User: The target is carbon monoxide dehydrogenase from Candidatus Marsarchaeota, possibly a single domain of it: MILEGSREIAAPLDVVWDFVTDLNRVTKCIPDTTVEKIEGDSFKAKMKMGVGFIRGTFDGQFSLVDKNPKSSFSIKGTTKGMGNTVNVAINITLEPSGSNVSLRYKADVIVSGTLASMGARFMDDAAQKIVNQMFDCLKASISSK

The starting antibody Fv, with heavy (HC) and light (LC) chains each numbered sequentially: VH: QVQLVQSGAEVKKPGSSVKVSCKASGGSISDLAISWVRQAPGQGLEWMGWIFLKYDVTNYAQKFQGRVIITADESSNTAYMELNSLKSEDTAVYYCAKLRNPDDDDDYGYYPYALDIWGQGTMVTVSS VL: DIVLTQTPLSLPVSLGDQASISCRSSQSPNEDYPYIYVHWYLQKPGQSPKLLIYKTSNRYSGVPDRFSGSGSGTDFTLKISRVEAEDLGVYFCSQAHGLLHITFGAGTKLELK

This is the structural model for those sequences.
């Protein structure tokens, strides 16, 4: 399943890049998540995820890989919970957009288990809730300089 | 408060199908998770499946997989259960029931799901 | 599949007695299910089941305080401190698992001696 979108960020490219690649800062913007450990470009976390009646706790492990400074990187990870395994590969691209930065994301999500029968609409709503909260936090954190 | 009202009793021949309706009031069917449960005469409760219309998600008990179809229609505010290839063993009262809405203190990853509002039941008799 | 075993299957009582009904889950707590929640329903003759207790110990709205639920691990109990005539009927426990799959116990008939 492919999930993609873009957001405009009113900040210098260097500031956005430094924020989104600093796990000590960016992981504080993941909603309903407890970060258990950060080691280099990898982290482990316990995440509460779901929409409506379908909700659960997931144990996740993620890494930043393929960094091209101030341009792009990928996030690869696995979450496990509710008897399911979710594999995620996210490509992030930053581009100048006038005085702003355009952040594009493309996530490839593979679900193994009973949640695999959930429709794309459910998965998109769950992902958009996370994405919206992360961007609100990112914008607030950058503006507070 | 949500209420669930079901269609009337039916008598069916073996090999035919039945479609039972469950009309919601006091709330939108798209915001509800509706389960179907049956009870053969003198027997216990048997879960058949559920629907959450908002996301077009259905799930069925393995025993009924391939014979049961659960649907819902937002415009009529009604859920449906269709059971195909009827046998005499399918003679039962069929209930619709909604899941209790989760609240802020419900635990994630634990299944706290109870059926809080039930329809009145629909007797389906399968006889030659 | 998960099995809920209720005991006893029939419980004869006199009005005013204390009653106790047991429900045991075949599923042990594990990493995917660290806690088990059991729910209790009463079905009176000719009526739909009605929720009494949810999440093991929470009384549903309008349920008298003579009903109490308890339990942990795989063993759960419904107690009625003083049985009244309106309490007669069949009691079912239930558990959810997987993607909202629901299993019921076989039922316990509470009836007069």
């Amino acid at each position: 399943m492919i999930l993609e979108g873009s957001r405009e960020i009113a900040a210098p490219l260097d500031v956005v890049w430094d924020f989104v690649t600093d796990l000590n800062r960016v992981t504080k913007c993941i909603p309903d998540t407890t970060v258990e450990k950060i080691e280099g470009d990898s982290f482990k976390a316990k995440m509460k995820m779901g929409v409506g009646f379908i909700r659960g706790t997931f144990d996740g492990q993620f890494s930043l890989v393929d960094k091209n400074p101030k341009s792009s990187f990928s996030i690869k990870g696995t979450t496990k919970g509710m008897g399911n395994t979710v594999n995620v590969a996210i490509n992030i691209t930053l581009e100048p957009s006038g005085s702003n930065v355009s952040l594009r994301y493309k996530a490839d999500v593979i679900v193994s288990g009973t949640l695999a029968s959930m429709g794309a609409r459910f998965m998109d709503d769950a992902a958009q809730k996370i994405v919206n909260q992360m961007f609100d936090c990112l914008k607030a954190s950058i503006s507070s300089k | 408060q949500v209420q669930l009202v079901q269609s009337g009793a039916e008598v069916k021949k073996p090999g035919s199908s039945v479609k039972v309706s469950c009309k919601a009031s006091g709330g939108s069917i798209s915001d509800l998770a509706i389960s179907w449960v049956r009870q053969a005469p003198g027997q216990g409760l048997e879960w058949m499946g559920w629907i959450f219309l908002k996301y077009d998600v259905t799930n069925y008990a393995q025993k009924f997989q391939g014979r049961v179809i659960i649907t819902a229609d937002e415009s009529s505010n009604t859920a449906y259960m269709e059971l195909n290839s009827l046998k005499s063993e399918d003679t039962a009262v069929y209930y619709c029931a909604k899941l209790r809405n989760p609240d802020d203190d419900d635990d994630y990853g634990y299944y706290p799901y109870a059926l809080d509002i039930w329809g009145q039941g629909t007797m389906v008799t399968v006889s030659s | 599949d998960i099995v809920l075993t209720q005991t006893p299957l029939s419980l004869p009582v006199s009005l005013g007695d204390q009653a106790s009904i047991s429900c045991r889950s075949s599923q042990s707590p594990n990493e995917d299910y660290p806690y088990i929640y059991v729910h209790w329903y009463l079905q009176k003759p000719g009526q739909s089941p009605k929720l009494l207790i949810y999440k093991t110990s929470n009384r549903y709205s309008g349920v008298p305080d003579r009903f109490s639920g308890s339990g942990s691990g795989t063993d759960f109990t419904l107690k009625i401190s003083r049985v009244e005539a309106e309490d007669l009927g069949v009691y079912f426990c239930s558990q959810a698992h997987g993607l909202l799959h629901i299993t019921f116990g076989a039922g316990t008939k509470l009836e007069l001696k």

Advisor: All structures and binding changes here are computed predictions, not measurements.

User: What would you expect from replacing HC alanine 33 with lysine, in CDR-H1?

Advisor: Expect weaker binding, likely. Ala33 rests against target Phe53, whereas the lysine variant has no reliable modelled pose. A long, charged side chain probably suits this hydrophobic spot poorly.

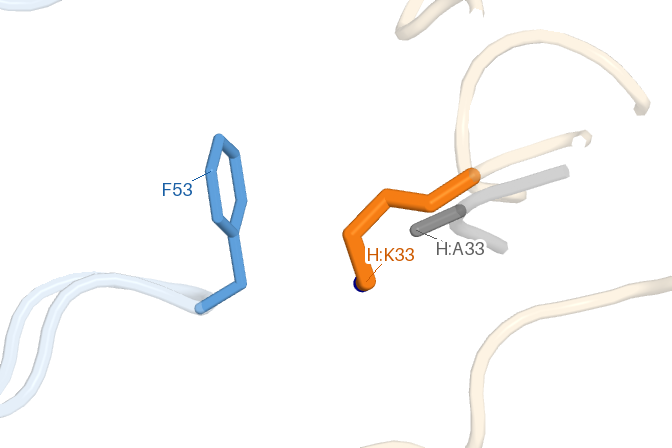
HC alanine 33 to lysine beside target Phe53, with the old side chain gray, the new one orange and the target blue. Here and below, any dashes link polar atoms that lie close in one sampled model; some don't hold up in repeat predictions, and the text doesn't count them.

User: Characterise the outcome of HC proline 112 to isoleucine, in CDR-H3.

Advisor: Predicted binding improves, making this the incumbent. Neither residue holds a target contact, but HC Gly109 gains a backbone-to-backbone hydrogen bond with target Arg55, while HC Trp50 loses its packing against target Ile54. Removing proline's constraint may let the loop settle differently.

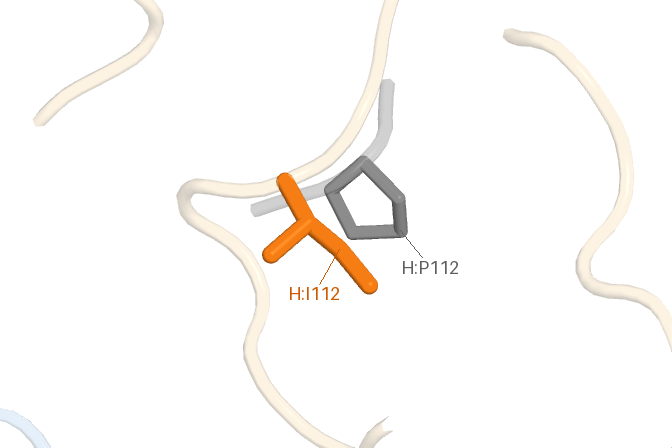
HC proline 112 to isoleucine, with no target residue close enough to draw.

User: Claim: HC tyrosine 108 to threonine, also in CDR-H3, beats the incumbent. Agree or disagree?

Advisor: Disagree; it is predicted to bind worse. The tyrosine lies across target strand residues Lys48, Arg55 and Gly56, while threonine only grazes target Thr57. LC Leu99 gains packing with target Thr114 and Leu115, but that apparently cannot offset the lost strand contacts.

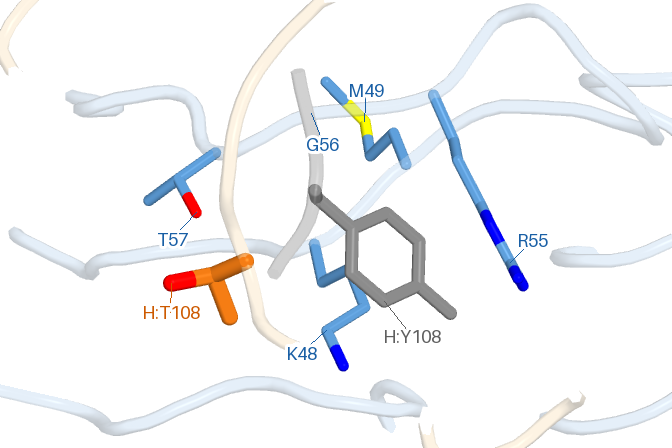
HC tyrosine 108 to threonine near target Lys48, Arg55, Gly56 and Thr57.

User: Does pairing HC aspartate 31 to threonine with HC alanine 33 to phenylalanine, both in CDR-H1, raise, lower or preserve binding?

Advisor: It raises predicted binding, and both carry forward. Position 31 skims target Phe53 either way, while Phe33 extends alanine's contact with Phe53 to target Ile54. LC Leu99 gains target Thr114, and HC Tyr113 loses its hydrogen bond to the Phe53 backbone. Fuller hydrophobic packing is a plausible cause, though neither replacement is isolated.

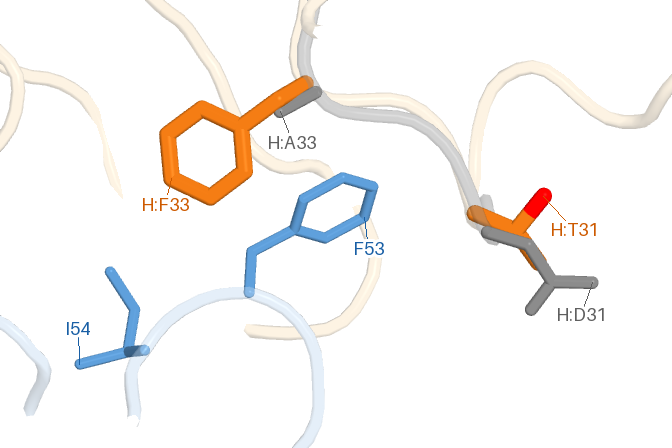
HC aspartate 31 to threonine and alanine 33 to phenylalanine, with target Phe53 and Ile54.

User: What would you expect from HC asparagine 101 to glutamate, in CDR-H3?

Advisor: Expect roughly unchanged binding, so the incumbent stays. The longer glutamate packs against target Phe53, which asparagine only brushes, and HC Tyr113 regains its hydrogen bond. LC Tyr33 loses packing with target Met82, perhaps cancelling those gains.

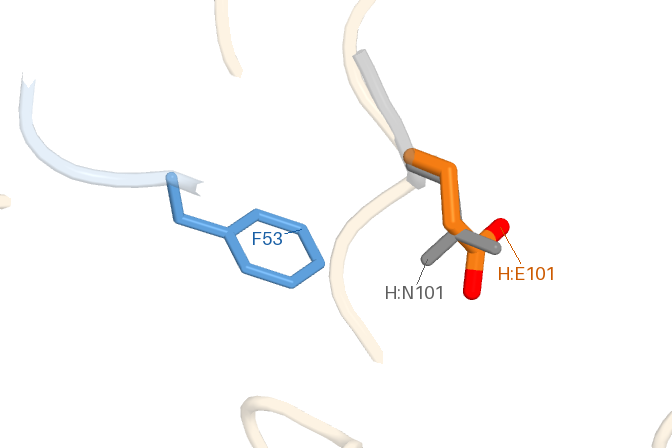
HC asparagine 101 to glutamate beside target Phe53.

User: Characterise HC leucine 99 to methionine, in CDR-H3, together with LC tyrosine 33 to histidine, in CDR-L1.

Advisor: Predicted binding is about level, and neither is kept. Methionine meets target Phe53 as leucine does. Histidine gives up tyrosine's packing and hydrogen bond with target Met82, while HC Tyr113 recovers its bond to the Phe53 backbone, possibly balancing the loss.

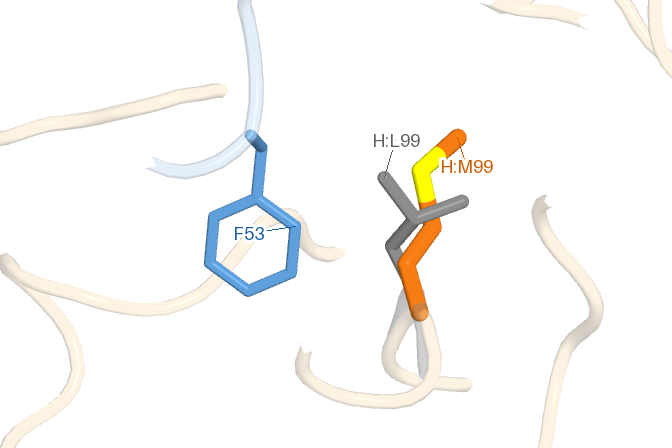
HC leucine 99 to methionine beside target Phe53.

User: Claim: LC isoleucine 102 to tyrosine, in CDR-L3, is a better binder. Agree or disagree?

Advisor: Agree, it is predicted to bind better and becomes the incumbent. Neither side chain steadily touches the target, so the larger ring probably acts by repositioning nearby loops. HC Tyr110 gains a hydrogen bond to target Asn84 and packing with target Leu115, and LC Asp32 now meets target Met82. HC Pro102 loses packing with target Arg55, as does LC Tyr33 with Met82.

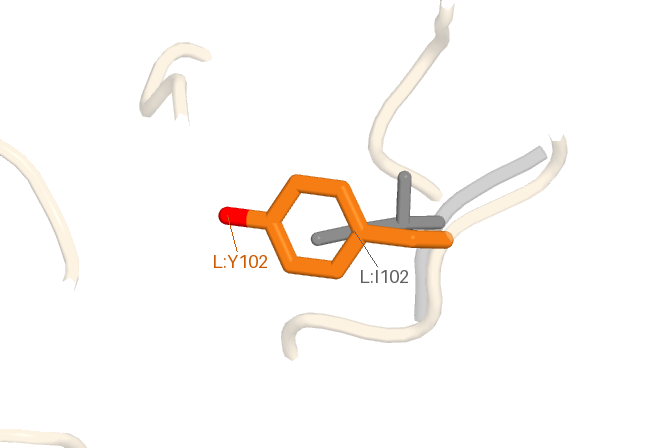
LC isoleucine 102 to tyrosine, with no target residue within drawing range.

User: Does HC arginine 100 to isoleucine, in CDR-H3, raise, lower or preserve binding?

Advisor: It preserves predicted binding and is not adopted. Both residues scarcely reach target Phe53, suggesting the positive charge matters little here.

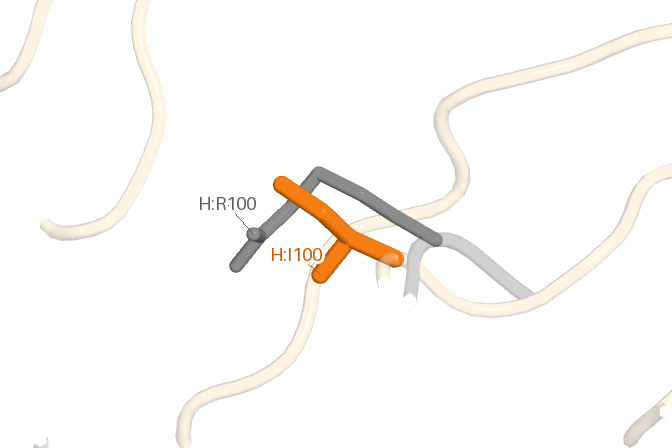
HC arginine 100 to isoleucine, with no target residue near enough to show.

User: What would you expect from HC tyrosine 108 to asparagine?

Advisor: Expect much the same binding, leaving the incumbent in place. Asparagine drops the contacts with target Lys48, Arg55 and Gly56 and just brushes target Met82, and HC Gly109 loses its bond to Arg55. However, HC Asp107 now packs against Lys48, forms a salt bridge with it, and hydrogen-bonds through the backbone to target Thr57. That compensation, absent in the threonine step, may explain the different outcome.

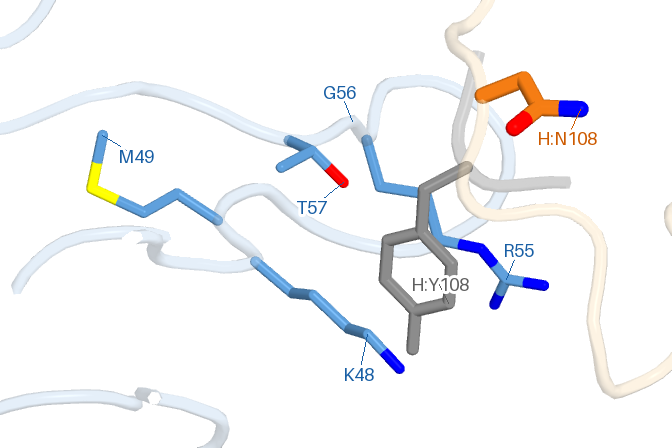
HC tyrosine 108 to asparagine near target Lys48, Arg55, Gly56 and Thr57.

User: Characterise HC tryptophan 50 to methionine, in CDR-H2.

Advisor: Predicted binding is severely impaired. Tryptophan only grazes target Met118 and methionine holds no contact, so direct packing explains little. Elsewhere, HC Leu99 loses target Phe53, and HC Tyr110 loses target Asn84 and Leu115, although HC Tyr55 gains target Val51 and HC Asn101 gains Phe53. The broad indole may brace the surrounding loops.

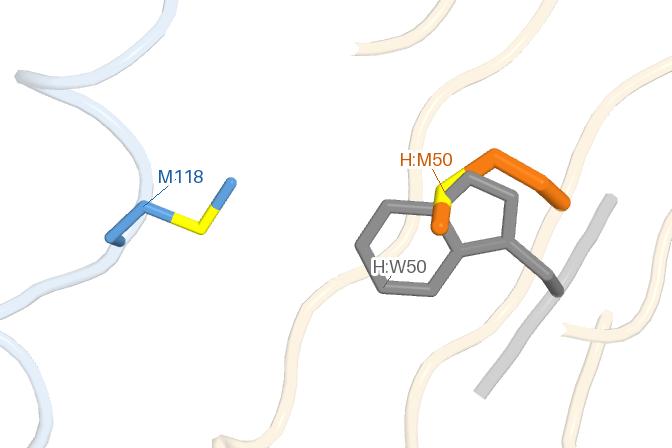
HC tryptophan 50 to methionine near target Met118.

User: Claim: LC aspartate 32 to serine, in CDR-L1, plus LC leucine 99 to threonine, in CDR-L3, beats the incumbent. Agree or disagree?

Advisor: Disagree; predicted binding is far worse, with no dependable pose. In the incumbent, Asp32 packs against target Met82 and Gly83 and hydrogen-bonds to the Gly83 backbone, while Leu99 covers target helix residues Thr114 and Met118. Shorter side chains may fail to reach these patches, but this step cannot apportion the blame.

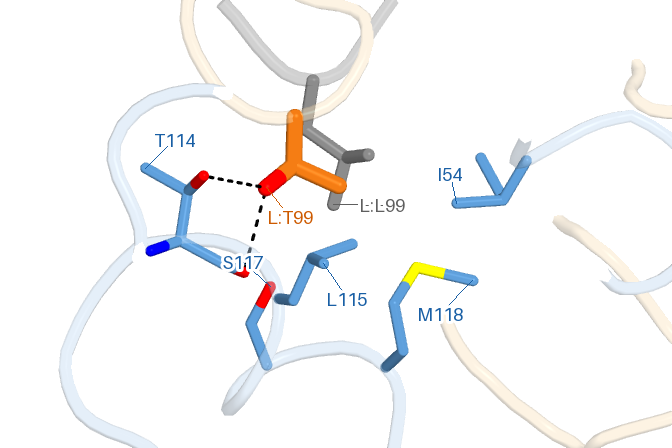
LC leucine 99 to threonine near target Ile54, Thr114, Leu115 and Met118.

User: Does HC phenylalanine 33 to tryptophan with HC tryptophan 50 to phenylalanine raise, lower or preserve binding?

Advisor: It lowers predicted binding. Trp33 keeps target Phe53 and Ile54 and adds Met118, while Phe50 loses tryptophan's faint touch on Met118. HC Pro102 and LC Tyr33 recover their packing, but HC Tyr108 loses target Lys48 and Arg55, and LC Leu99 loses target Thr114. Moving the bulk may unsettle the loops, though either replacement could be responsible.

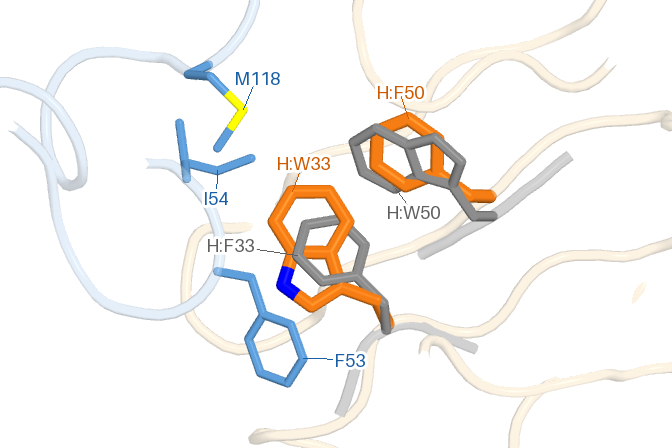
HC phenylalanine 33 to tryptophan and tryptophan 50 to phenylalanine, with target Phe53, Ile54 and Met118.

User: What would you expect from LC tyrosine 102 to phenylalanine?

Advisor: Expect essentially equal binding, so tyrosine stays. Neither ring holds a target contact. HC Phe52 and Pro102 pick up target Phe53 and Arg55 respectively, while HC Phe33 loses target Ile54. The ring seems to matter more than its hydroxyl.

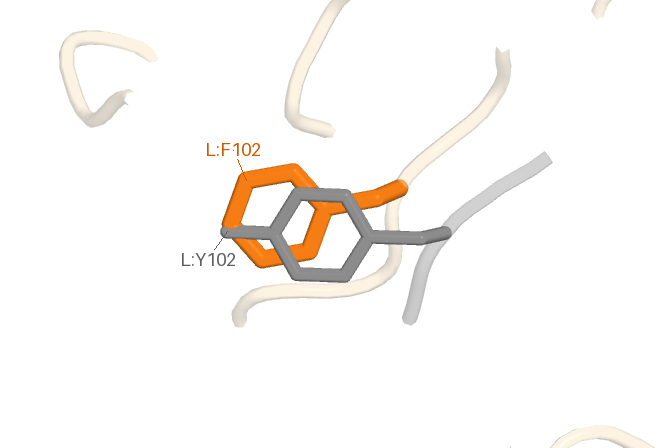
LC tyrosine 102 to phenylalanine, with no target residue close enough to appear.

User: Characterise HC tyrosine 55 to phenylalanine, in CDR-H2.

Advisor: Predicted binding is impaired. Phenylalanine retains the packing against target helix residues Arg121, Phe122 and Asp125 and adds target Val51, and LC Tyr33 regains target Met82. But the hydrogen bond to Asp125 disappears, suggesting that this hydroxyl is worth more than the extra packing.

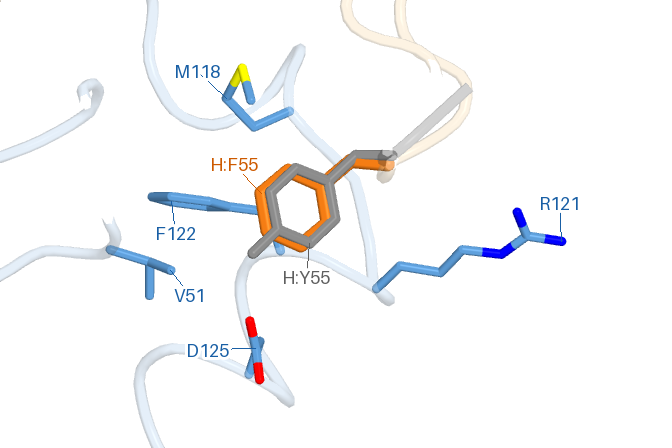
HC tyrosine 55 to phenylalanine near target Val51, Arg121, Phe122 and Asp125.

User: Claim: HC leucine 99 to isoleucine improves on the incumbent. Agree or disagree?

Advisor: Disagree; it is predicted to be about equal, and leucine stays. Both pack against target Phe53, and added contacts from HC Phe52 to target Met118 and HC Pro102 to target Arg55 bring no clear benefit. The site seems to accept similarly sized hydrophobic residues.

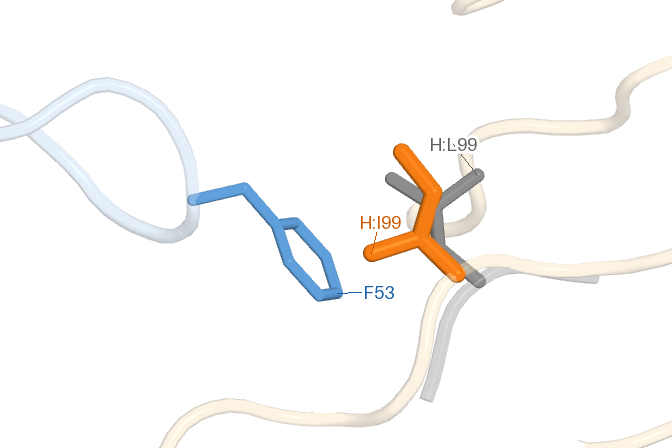
HC leucine 99 to isoleucine beside target Phe53.

User: Does HC asparagine 101 to glutamate with HC aspartate 107 to glutamate, both in CDR-H3, raise, lower or preserve binding?

Advisor: It raises predicted binding, and both are kept. Glu101 again turns a faint touch on target Phe53 into packing. Glu107 just reaches target Arg55, whereas aspartate has no stable contact. HC Asp106 gains a backbone hydrogen bond to Arg55, and LC Tyr33 repacks against target Met82. Glu101 alone is neutral on an earlier incumbent, which hints at a role for Glu107 without isolating it.

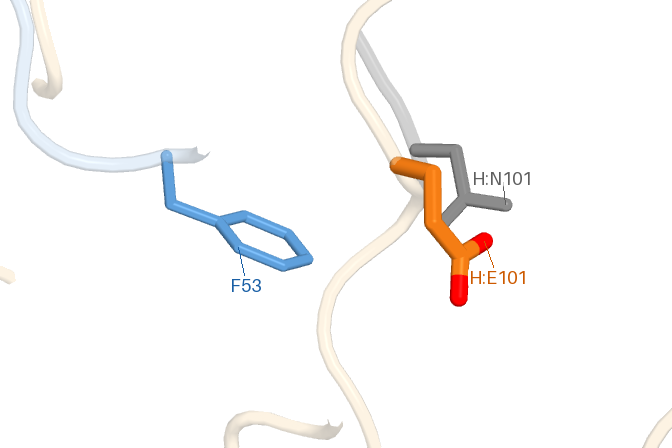
HC asparagine 101 to glutamate beside target Phe53.

User: Which design is best overall, and what does this target want?

Advisor: The best carries HC Thr31, Phe33, Glu101, Glu107 and Ile112, plus LC Tyr102. It has a confidently modelled interface and is predicted to bind far better than the start: VH: QVQLVQSGAEVKKPGSSVKVSCKASGGSISTLFISWVRQAPGQGLEWMGWIFLKYDVTNYAQKFQGRVIITADESSNTAYMELNSLKSEDTAVYYCAKLREPDDDDEYGYYIYALDIWGQGTMVTVSS VL: DIVLTQTPLSLPVSLGDQASISCRSSQSPNEDYPYIYVHWYLQKPGQSPKLLIYKTSNRYSGVPDRFSGSGSGTDFTLKISRVEAEDLGVYFCSQAHGLLHYTFGAGTKLELK

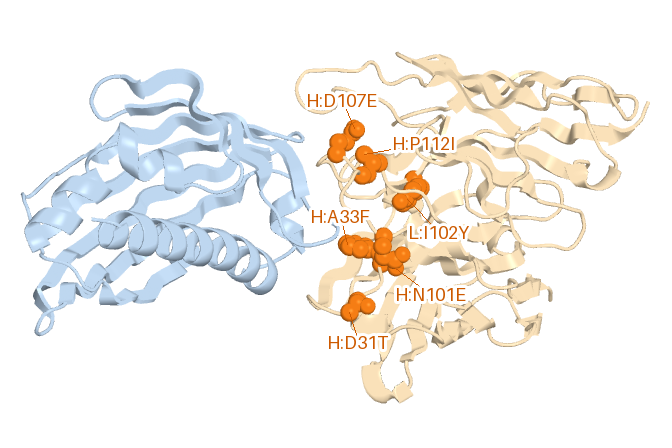
The final complex, with the target pale blue, the binder pale orange and side chains that differ from the start as orange spheres.

The predictions favor hydrophobic cover for the target loop at Phe53 and Ile54, supplied by HC Phe33, with HC Leu99 and Tyr113 also on Phe53. Along the target strand, they favor CDR-H3 backbone hydrogen bonds to Arg55 and a ring at HC 108, unless a neighbour takes over Lys48.

On the target's helical face, they favor HC Tyr55, whose hydroxyl bonds to Asp125, and the hydrophobic LC Leu99 against Thr114 and Met118. LC Asp32 and HC Tyr110 supply packing and hydrogen bonds around target Met82 to Asn84. Behind the interface, they favor HC Trp50, isoleucine over proline at HC 112, and an aromatic ring at LC 102.

They argue against lysine at HC 33, threonine at HC 108, shrinking HC Trp50, removing the HC Tyr55 hydroxyl, and shortening LC Asp32 and Leu99 together.